Student: The target is a DUF5376 family protein from Pseudomonadota, and we start from a 67-residue minibinder.
Target sequence: MEIKFTTRFVEVWHKRIHDIEFEYNTEPINALYCYLRELSYNLEFAKEILSQLDSNKLFDIDFSSSYWGVDITDDKFKIYSLMDENDTENQTTLTKHEFRTVIFEWIAFLKNPPNEGYEKLVSMN
Starting binder sequence: MSSVEEFYDLYREELKQFNSPEEAAEYLLDSIDRLEDEYEESKDKKERKQIILAITVLFFLYFELEN

The two are predicted to dock like this:
Amino acid sequence: MEIKFTTRFVEVWHKRIHDIEFEYNTEPINALYCYLRELSYNLEFAKEILSQLDSNKLFDIDFSSSYWGVDITDDKFKIYSLMDENDTENQTTLTKHEFRTVIFEWIAFLKNPPNEGYEKLVSMN
Amino acid sequence: MSSVEEFYDLYREELKQFNSPEEAAEYLLDSIDRLEDEYEESKDKKERKQIILAITVLFFLYFELEN
Repeated sequence: MEIKFTTRFVEVWHKRIHDIEFEYNTEPINALYCYLRELSYNLEFAKEILSQLDSNKLFDIDFSSSYWGVDITDDKFKIYSLMDENDTENQTTLTKHEFRTVIFEWIAFLKNPPNEGYEKLVSMN
Repeated sequence: MSSVEEFYDLYREELKQFNSPEEAAEYLLDSIDRLEDEYEESKDKKERKQIILAITVLFFLYFELEN
């Protein structure tokens, strides 16, 4: 799966933000999209997640955001809605490698200002 | 055409009535709280999905305002 990190102008606040586009349209709510958007407002948490992913010990923190849970089972990272945990249409499951790749690249993308035309294509394979 | 864009348009119009960022932030948080209550009471699958989508948009608007 390929994803594009990009920027979008938010008219109501008259400012530009970091944003994400998927190569293929997904269902109305995309768990990965929403999760990454929440992390953009808590970069220190995102960095802590990456640190935990790179350690050789058991994970010491909950990777869940305010509205999106992360369930870790073996090598599977399931992102799901905390409001509707059984709605499989609002879930994204990634391997550890895929999850680490997207978090690493998102953190790197967030470190630069969200100027117009600032984009990066990310392959999770 | 995304339902996310439709909710952004809706709340963009609602937000024009406020004179300060503080009032807008309060409106956004109050709206989220009310919709969470409505979600808990709703039995209709279509309505529940719309409520989650609305909450998602409101939450992003709140974060965008605060950052």
Every structure and every binding outcome we discuss is computed by a model; none has been measured.

Student: The first round makes three replacements at once: L28A+I32F+L53A. L28 and I32, on the binder's second helix, only graze the target's W13 and Y67. L53, on the third helix, rests against the target's I29. If the trio were adopted, would it be worth keeping for binding?

Tutor: No, binding is predicted to decline, so the starting design remains the current lead. The model gives no reliable placement for the variant, so there are no new contacts to read. L53A does trim a nonpolar side chain that was touching a nonpolar target residue, which may hurt, but with three changes together none can be singled out.

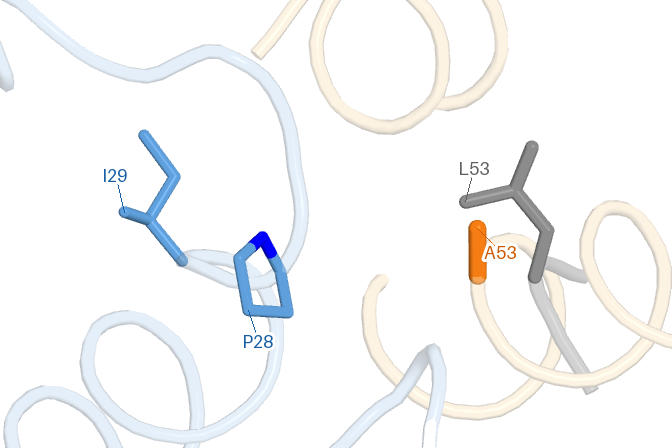
Close-up of L53A, with the old side chain gray, the new one orange and the target's P28 and I29 blue. In every panel, a dashed line is a polar contact in that particular model; the discussion ignores those that don't recur across predictions.

Student: Next is F60Y alone. F60 sits on the third helix, against the target's Y33, C34 and R37. Would you rate it positive, negative or null for affinity?

Tutor: Negative, most likely, and by a wide margin in the predictions. F60 stays. Again the modelled pose is too uncertain to show what Y60 touches. Tyrosine is phenylalanine plus a hydroxyl, so my inference is that this spot tolerates added polarity poorly.

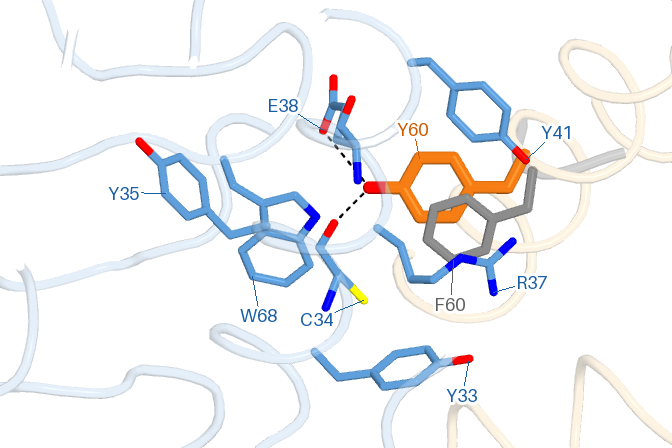
Close-up of F60Y, with the target's Y33, C34, Y35, R37, E38, Y41 and W68 drawn.

Student: Now I32Y by itself. I32, on helix 2, has only a slight contact with the target's Y67. What's the effect on binding?

Tutor: Negative, according to the model, though not as drastically as F60Y. The current lead is unchanged. No trustworthy pose comes with this variant either, so the contacts can't explain the result. One possibility is that a side chain this much larger is hard to accommodate there.

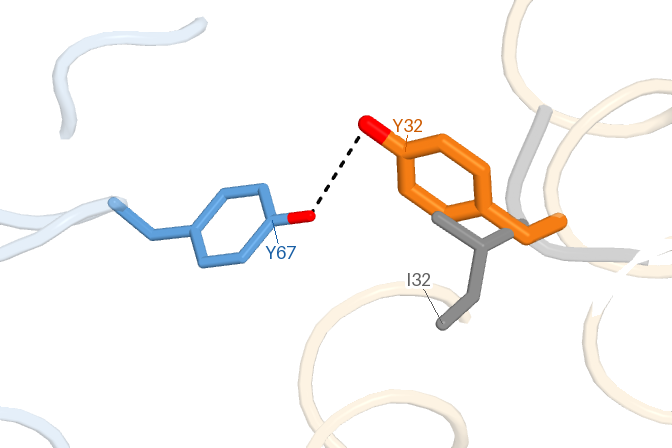
Close-up of I32Y, with the target's Y67 drawn.

Student: L28F is the next replacement. L28 is on helix 2 and just brushes the target's W13. Would it be worth keeping?

Tutor: Not especially; predicted binding barely changes, and the lead keeps L28. F28 does settle against the target's W13, as one aromatic ring may well do with another. Elsewhere, though, the binder's L61 loses a backbone hydrogen bond to W13, and E64 loses its contact with the target's V10. Those losses may offset the gain.

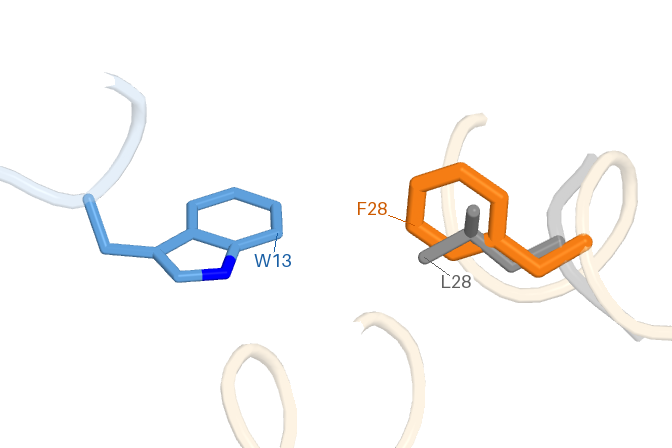
Close-up of L28F, with the target's W13 drawn.

Student: Then Y39F. On helix 2, Y39 lies against the target's M83 and hydrogen-bonds to both M83's backbone and D84. Positive, negative or null for affinity?

Tutor: Positive, most likely, so Y39F is carried forward into a new lead. F39 gives up both hydrogen bonds but still touches the target's M83 and D84, and the binder's R48 now forms a salt bridge with D84. A plausible reading is that a purely nonpolar ring suits M83 better than one carrying a hydroxyl.

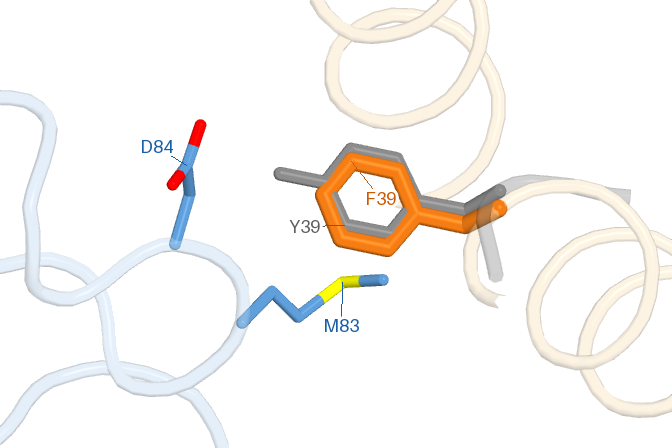
Close-up of Y39F, with the target's M83 and D84 drawn.

Student: The next round combines R48H+I52M+F59Y, all on helix 3. R48 holds that salt bridge with the target's D84. I52 lightly meets the target's I29, M83 and D84, while F59 covers its E38, S66 and Y67. The effect on binding?

Tutor: Negative, by prediction; none of the three is kept. M52 makes fuller contact with the target's M83, and Y59 keeps its neighbors while adding a hydrogen bond to S66. H48, however, has little more than a glancing contact with D84. Losing that charge pairing could outweigh the gains, but the round doesn't separate the three replacements.

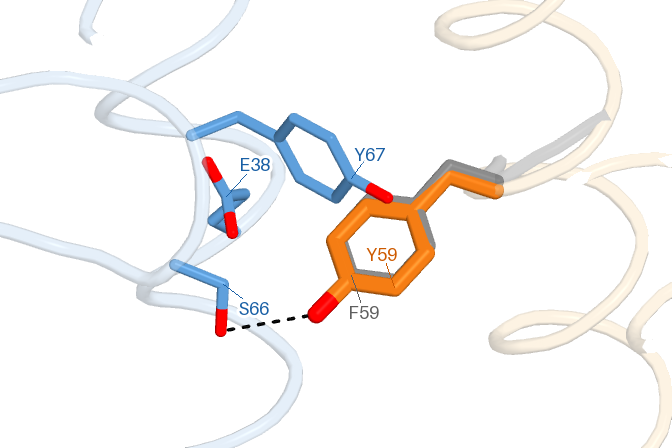
Close-up of F59Y, with the target's E38, S66 and Y67 drawn.

Student: Position 60 comes up again, now as F60K. F60 still contacts the target's Y33, C34 and R37. If adopted, would it be worth keeping?

Tutor: No, binding is expected to fall steeply, and F60 stays in the lead. The model can't place this variant with confidence. The likely trouble is charge: lysine puts a positive group where a nonpolar ring was, close to the target's own positive R37.

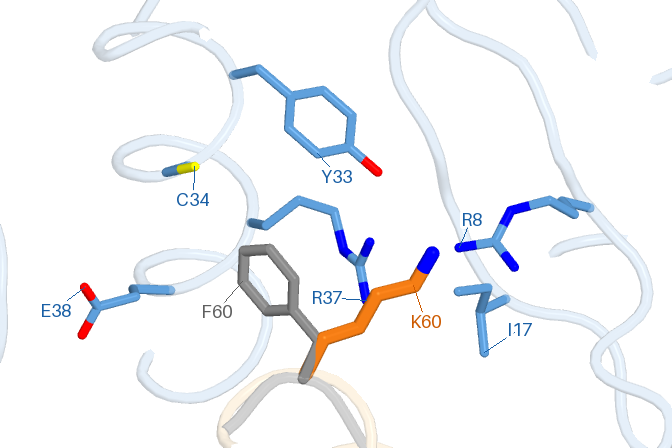
F60K laid onto the earlier design's pose, with the target's R8, I17, Y33, C34, R37 and E38 drawn.

Student: And E64R? E64, near the end of helix 3, forms salt bridges with the target's R8 and R37, touches its V10, W13 and I17, and makes a backbone hydrogen bond to K15. How would you rate it for affinity?

Tutor: Negative, most likely, and severely so in the model. E64 remains. There is no dependable pose to inspect, but the chemistry offers a reason: the replacement turns a negative side chain positive beside two target arginines, so attraction should become repulsion.

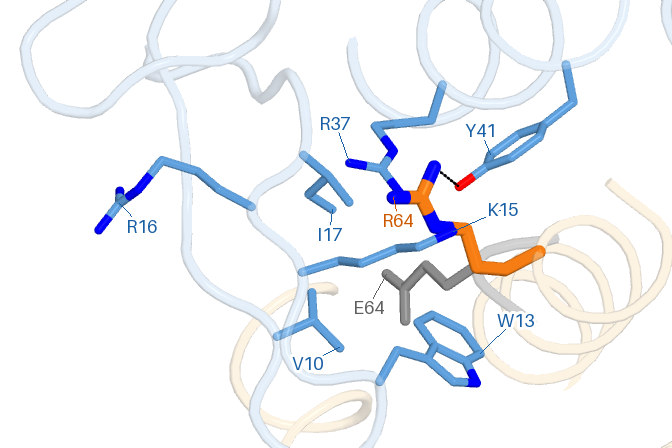
Close-up of E64R, with the target's V10, W13, K15, R16, I17, R37 and Y41 drawn.

Student: Next, F63M. F63 is also on helix 3, lying against the target's E38 and Y41. The effect on binding?

Tutor: Positive, and the predicted gain is large. F63M joins Y39F in the current lead. Yet M63 touches the same two target residues as F63 did. The one new feature is a salt bridge between the binder's R12 and the target's E11, which may help, but the contacts don't really account for so large a gain.

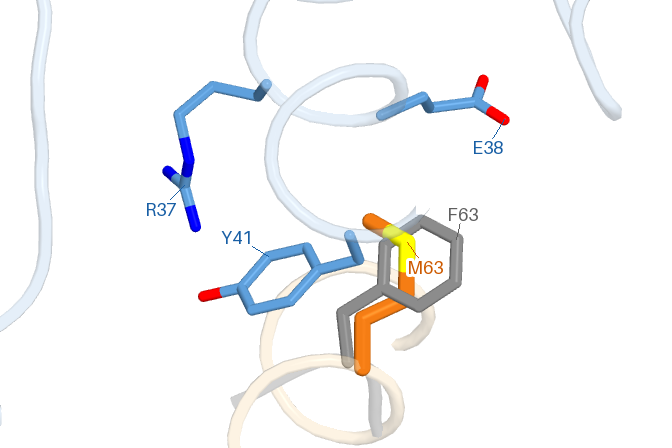
Close-up of F63M, with the target's R37, E38 and Y41 drawn.

Student: F60Y is now tried on this newer lead, where F60 again meets the target's Y33, C34 and R37. Is it worth keeping in this setting?

Tutor: No, binding is again predicted to drop sharply, so the lead keeps F60. This time there is a pose to read: Y60 still reaches the target's Y33 and R37 but loses C34. The binder's E64 gains a salt bridge with the target's R8, while R12 loses its own with E11. The added hydroxyl remains the simplest suspect.

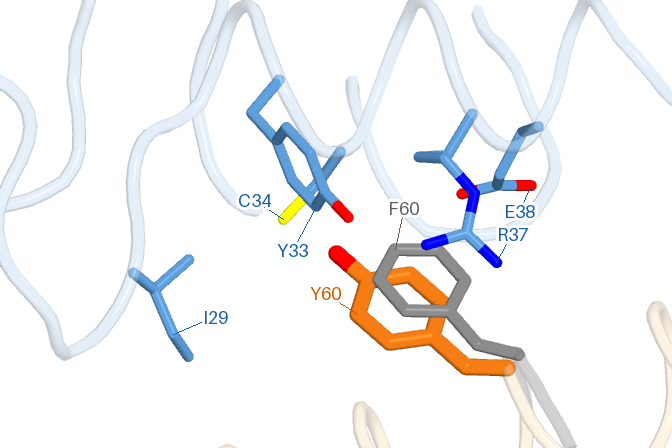
Close-up of F60Y in the newer lead, with the target's I29, Y33, C34, R37 and E38 drawn.

Student: E36M moves us to helix 2, where E36 hydrogen-bonds to the target's Y67. Positive, negative or null for affinity?

Tutor: Negative, most likely; E36 stays. M36 turns to the target's M83 instead, a reasonable nonpolar pairing. But methionine's side chain can't replace the hydrogen bond to Y67, and that loss probably matters more here.

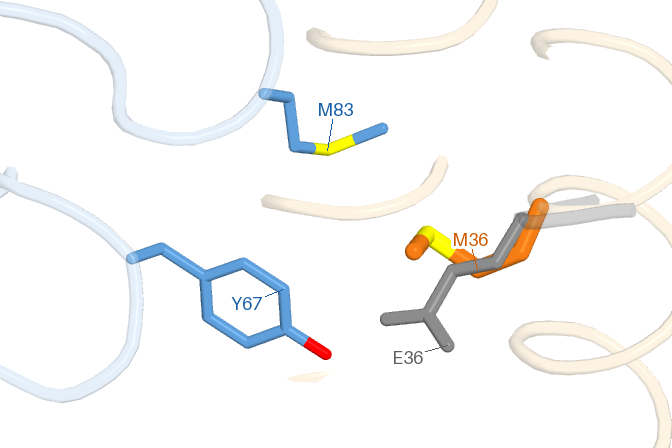
Close-up of E36M, with the target's Y67 and M83 drawn.

Student: Now a small replacement on helix 3, T56S. T56 has only faint contact with the target's I29 and C34. What's the effect?

Tutor: Positive, the model predicts, and T56S is carried forward with Y39F and F63M. S56 sits against the target's C34 and hydrogen-bonds to W68. Other contacts shift both ways: the binder's V4 reaches the target's Y33, Y8 hydrogen-bonds to R37 and I52 meets W68, while L53 loses I29, F60 loses Y33 and M63 loses E38. Serine is smaller but keeps a hydroxyl, which may let it sit closer.

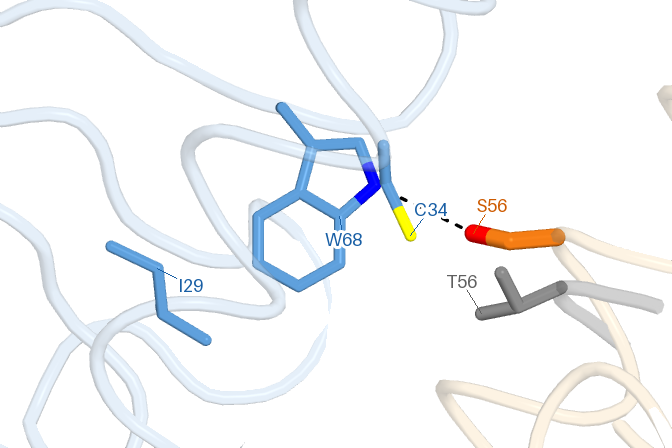
Close-up of T56S, with the target's I29, C34 and W68 drawn.

Student: The next round changes three helix 1 residues: E5D+Y8Q+R12V. E5 has a salt bridge with the target's R8. Y8 touches R8 and V10 and hydrogen-bonds to R37. R12 lies along E11 and V12, with a salt bridge to E11. Would the set be worth keeping?

Tutor: Not especially; predicted binding hardly moves, and the lead stays as it was. D5 has no lasting contact with the target, Q8 keeps only R8, and V12 keeps only the target's V12. In exchange, the binder's K16 forms a salt bridge with E11, L53 meets W68 and F60 reaches E38. The gains and losses may roughly cancel.

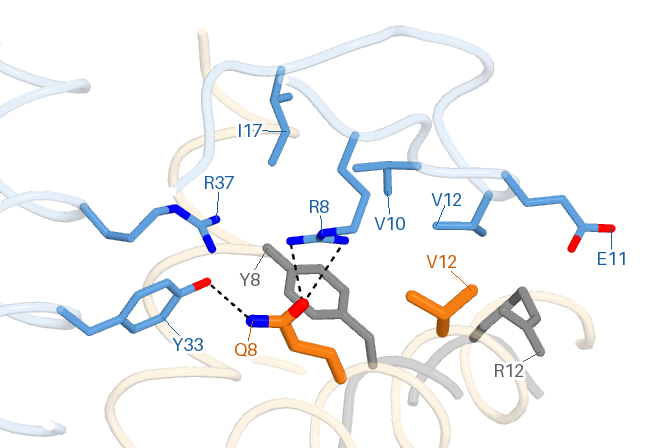
Close-up of Y8Q and R12V, with the target's R8, V10, E11, V12, I17, Y33 and R37 drawn.

Student: Another triple: R12H+K49S+E64D. R12 has the contacts just described. K49, on helix 3, touches the target's E27 and has salt bridges with D87 and E89. E64 now pairs with R37, hydrogen-bonds to Y41, touches Y41 and I17, and keeps its backbone bond to K15. How do you rate the set for affinity?

Tutor: Positive, most likely, so all three join the lead. H12 hydrogen-bonds to the backbone of the target's E11 and V12. S49 hydrogen-bonds to D87 and, through its own backbone, to N90. D64 keeps every contact E64 had, as its matching charge would suggest. The binder's L53 also gains W68 and N90, and F60 regains Y33, though Y8 loses R37 and F39 loses D84. Which replacement helps most can't be told.

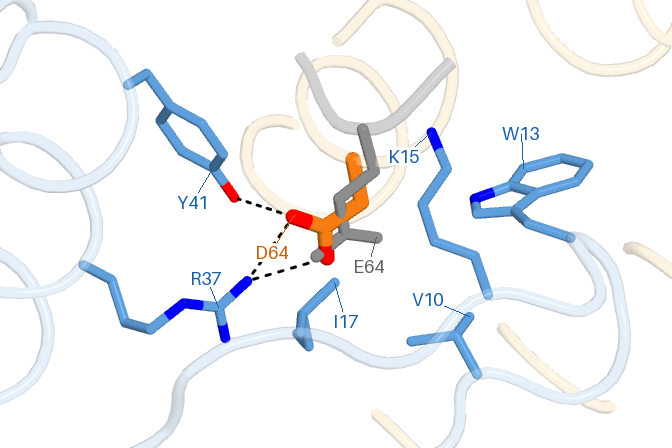
Close-up of E64D, with the target's V10, W13, K15, I17, R37 and Y41 drawn.

Student: Now Y8L+F60L+D64E. Y8 touches the target's R8. F60 covers Y33, C34 and R37, with a backbone hydrogen bond to Y41. D64 has the contacts we just went through. What's the effect?

Tutor: Neutral, as modelled, so the lead is unchanged. L8 barely meets the target's R8 and Y33. L60 holds C34 and R37 and adds E38. E64 pairs with both R8 and R37 and reaches W13. Meanwhile, E5 loses its salt bridge with R8 and H12 loses its contacts with E11. Leucine is still nonpolar and glutamate still negative, which may be why little changes, though the three weren't tested apart.

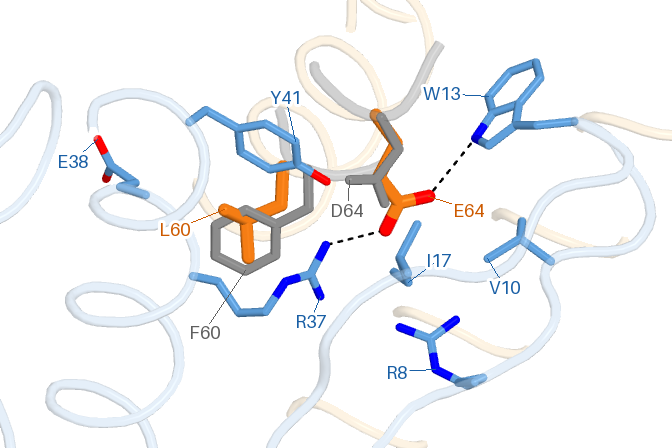
Close-up of D64E and F60L, with the target's R8, V10, W13, I17, R37, E38 and Y41 drawn.

Student: What about D64G, which removes the side chain that pairs with the target's R37 and bonds to its Y41? Would that be worth keeping?

Tutor: No, binding is predicted to decline, and D64 stays. G64 retains only the backbone hydrogen bond to the target's K15. New contacts appear elsewhere, including a salt bridge from the binder's K16 to E11, but they don't seem to make up for the missing negative charge near R37.

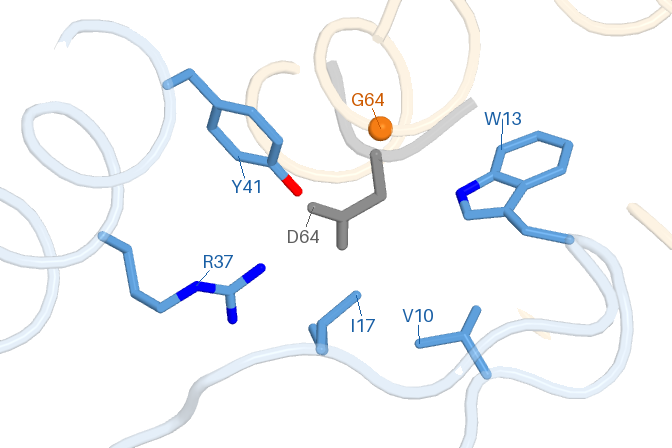
Close-up of D64G, with the target's V10, W13, I17, R37 and Y41 drawn.

Student: I52L is next. I52, on helix 3, rests against the target's W68, S81 and M83. Positive, negative or null?

Tutor: Null, most likely, so the lead keeps I52. L52 holds M83 and picks up D87 but leaves W68 and S81. The two side chains are equally nonpolar and much the same size, so a small predicted effect is unsurprising.

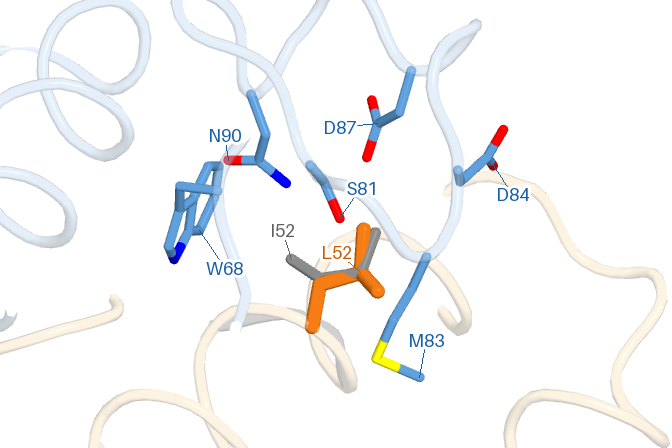
Close-up of I52L, with the target's W68, S81, M83, D84, D87 and N90 drawn.

Student: And L15N, on helix 1, where L15 lies against the target's V12 and W13? The effect?

Tutor: Negative, by the model's estimate; L15 is retained. N15 has no lasting contact with the target, and the binder's H12 loses its hold on E11. The binder's F18 does find W13, but a polar asparagine is probably a poor substitute for leucine beside these nonpolar neighbors.

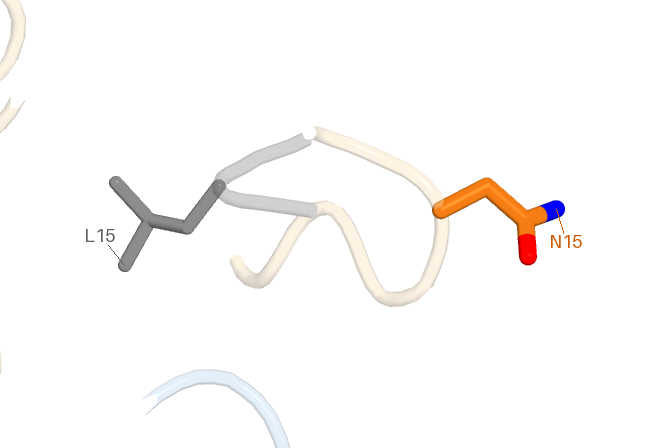
L15N, with the old binder laid onto the new pose and no target residue close enough to be drawn.

Student: So which design ends up as the overall best?

Tutor: The lead carrying R12H, Y39F, K49S, T56S, F63M and E64D. It is predicted to bind far better than the starting design, and its modelled interface is confident.
Final binder sequence: MSSVEEFYDLYHEELKQFNSPEEAAEYLLDSIDRLEDEFEESKDKKERSQIILAISVLFFLYMDLEN

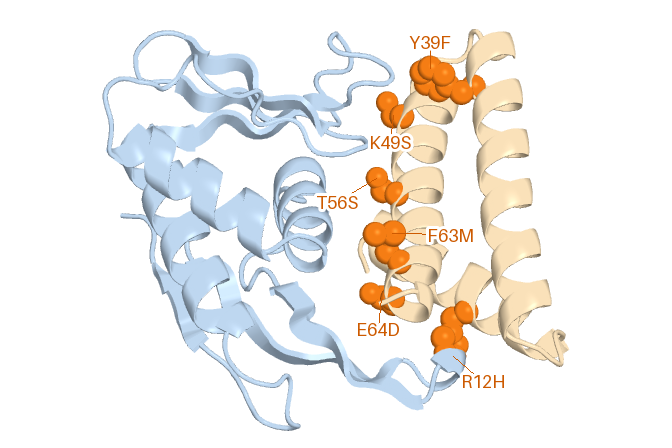
The whole final complex, with the target pale blue, the binder pale orange and the side chains that differ from the start shown as orange spheres.

Student: What, then, does this target want from a binder?

Tutor: The predictions favor a third helix that does most of the work. Position 60 needs a nonpolar side chain against the target's Y33, C34 and R37: tyrosine and lysine are both predicted to be very costly, while leucine held up, though only alongside other changes. Position 64 needs a negative charge near the target's R37. Aspartate and glutamate both serve, glycine is worse, and arginine is far worse.

Position 56 favors serine, small and able to hydrogen-bond to the target's W68. Position 63 favors methionine over phenylalanine, for reasons the contacts leave unclear. Position 52 accepts isoleucine or leucine.

On the other helices, keep leucine at 15 for the target's V12 and W13, phenylalanine at 39 for M83, and glutamate at 36 for the hydrogen bond to Y67. Tyrosine at 32 looks unfavorable. H12 and S49 belong to the best design, but they arrived together with D64, so their separate value is unknown.

What to avoid, then, is polarity or charge at 60, a positive charge at 64, and a polar side chain at 15. A new contact isn't enough by itself either: M36 found the target's M83, and the design was still predicted to bind less well.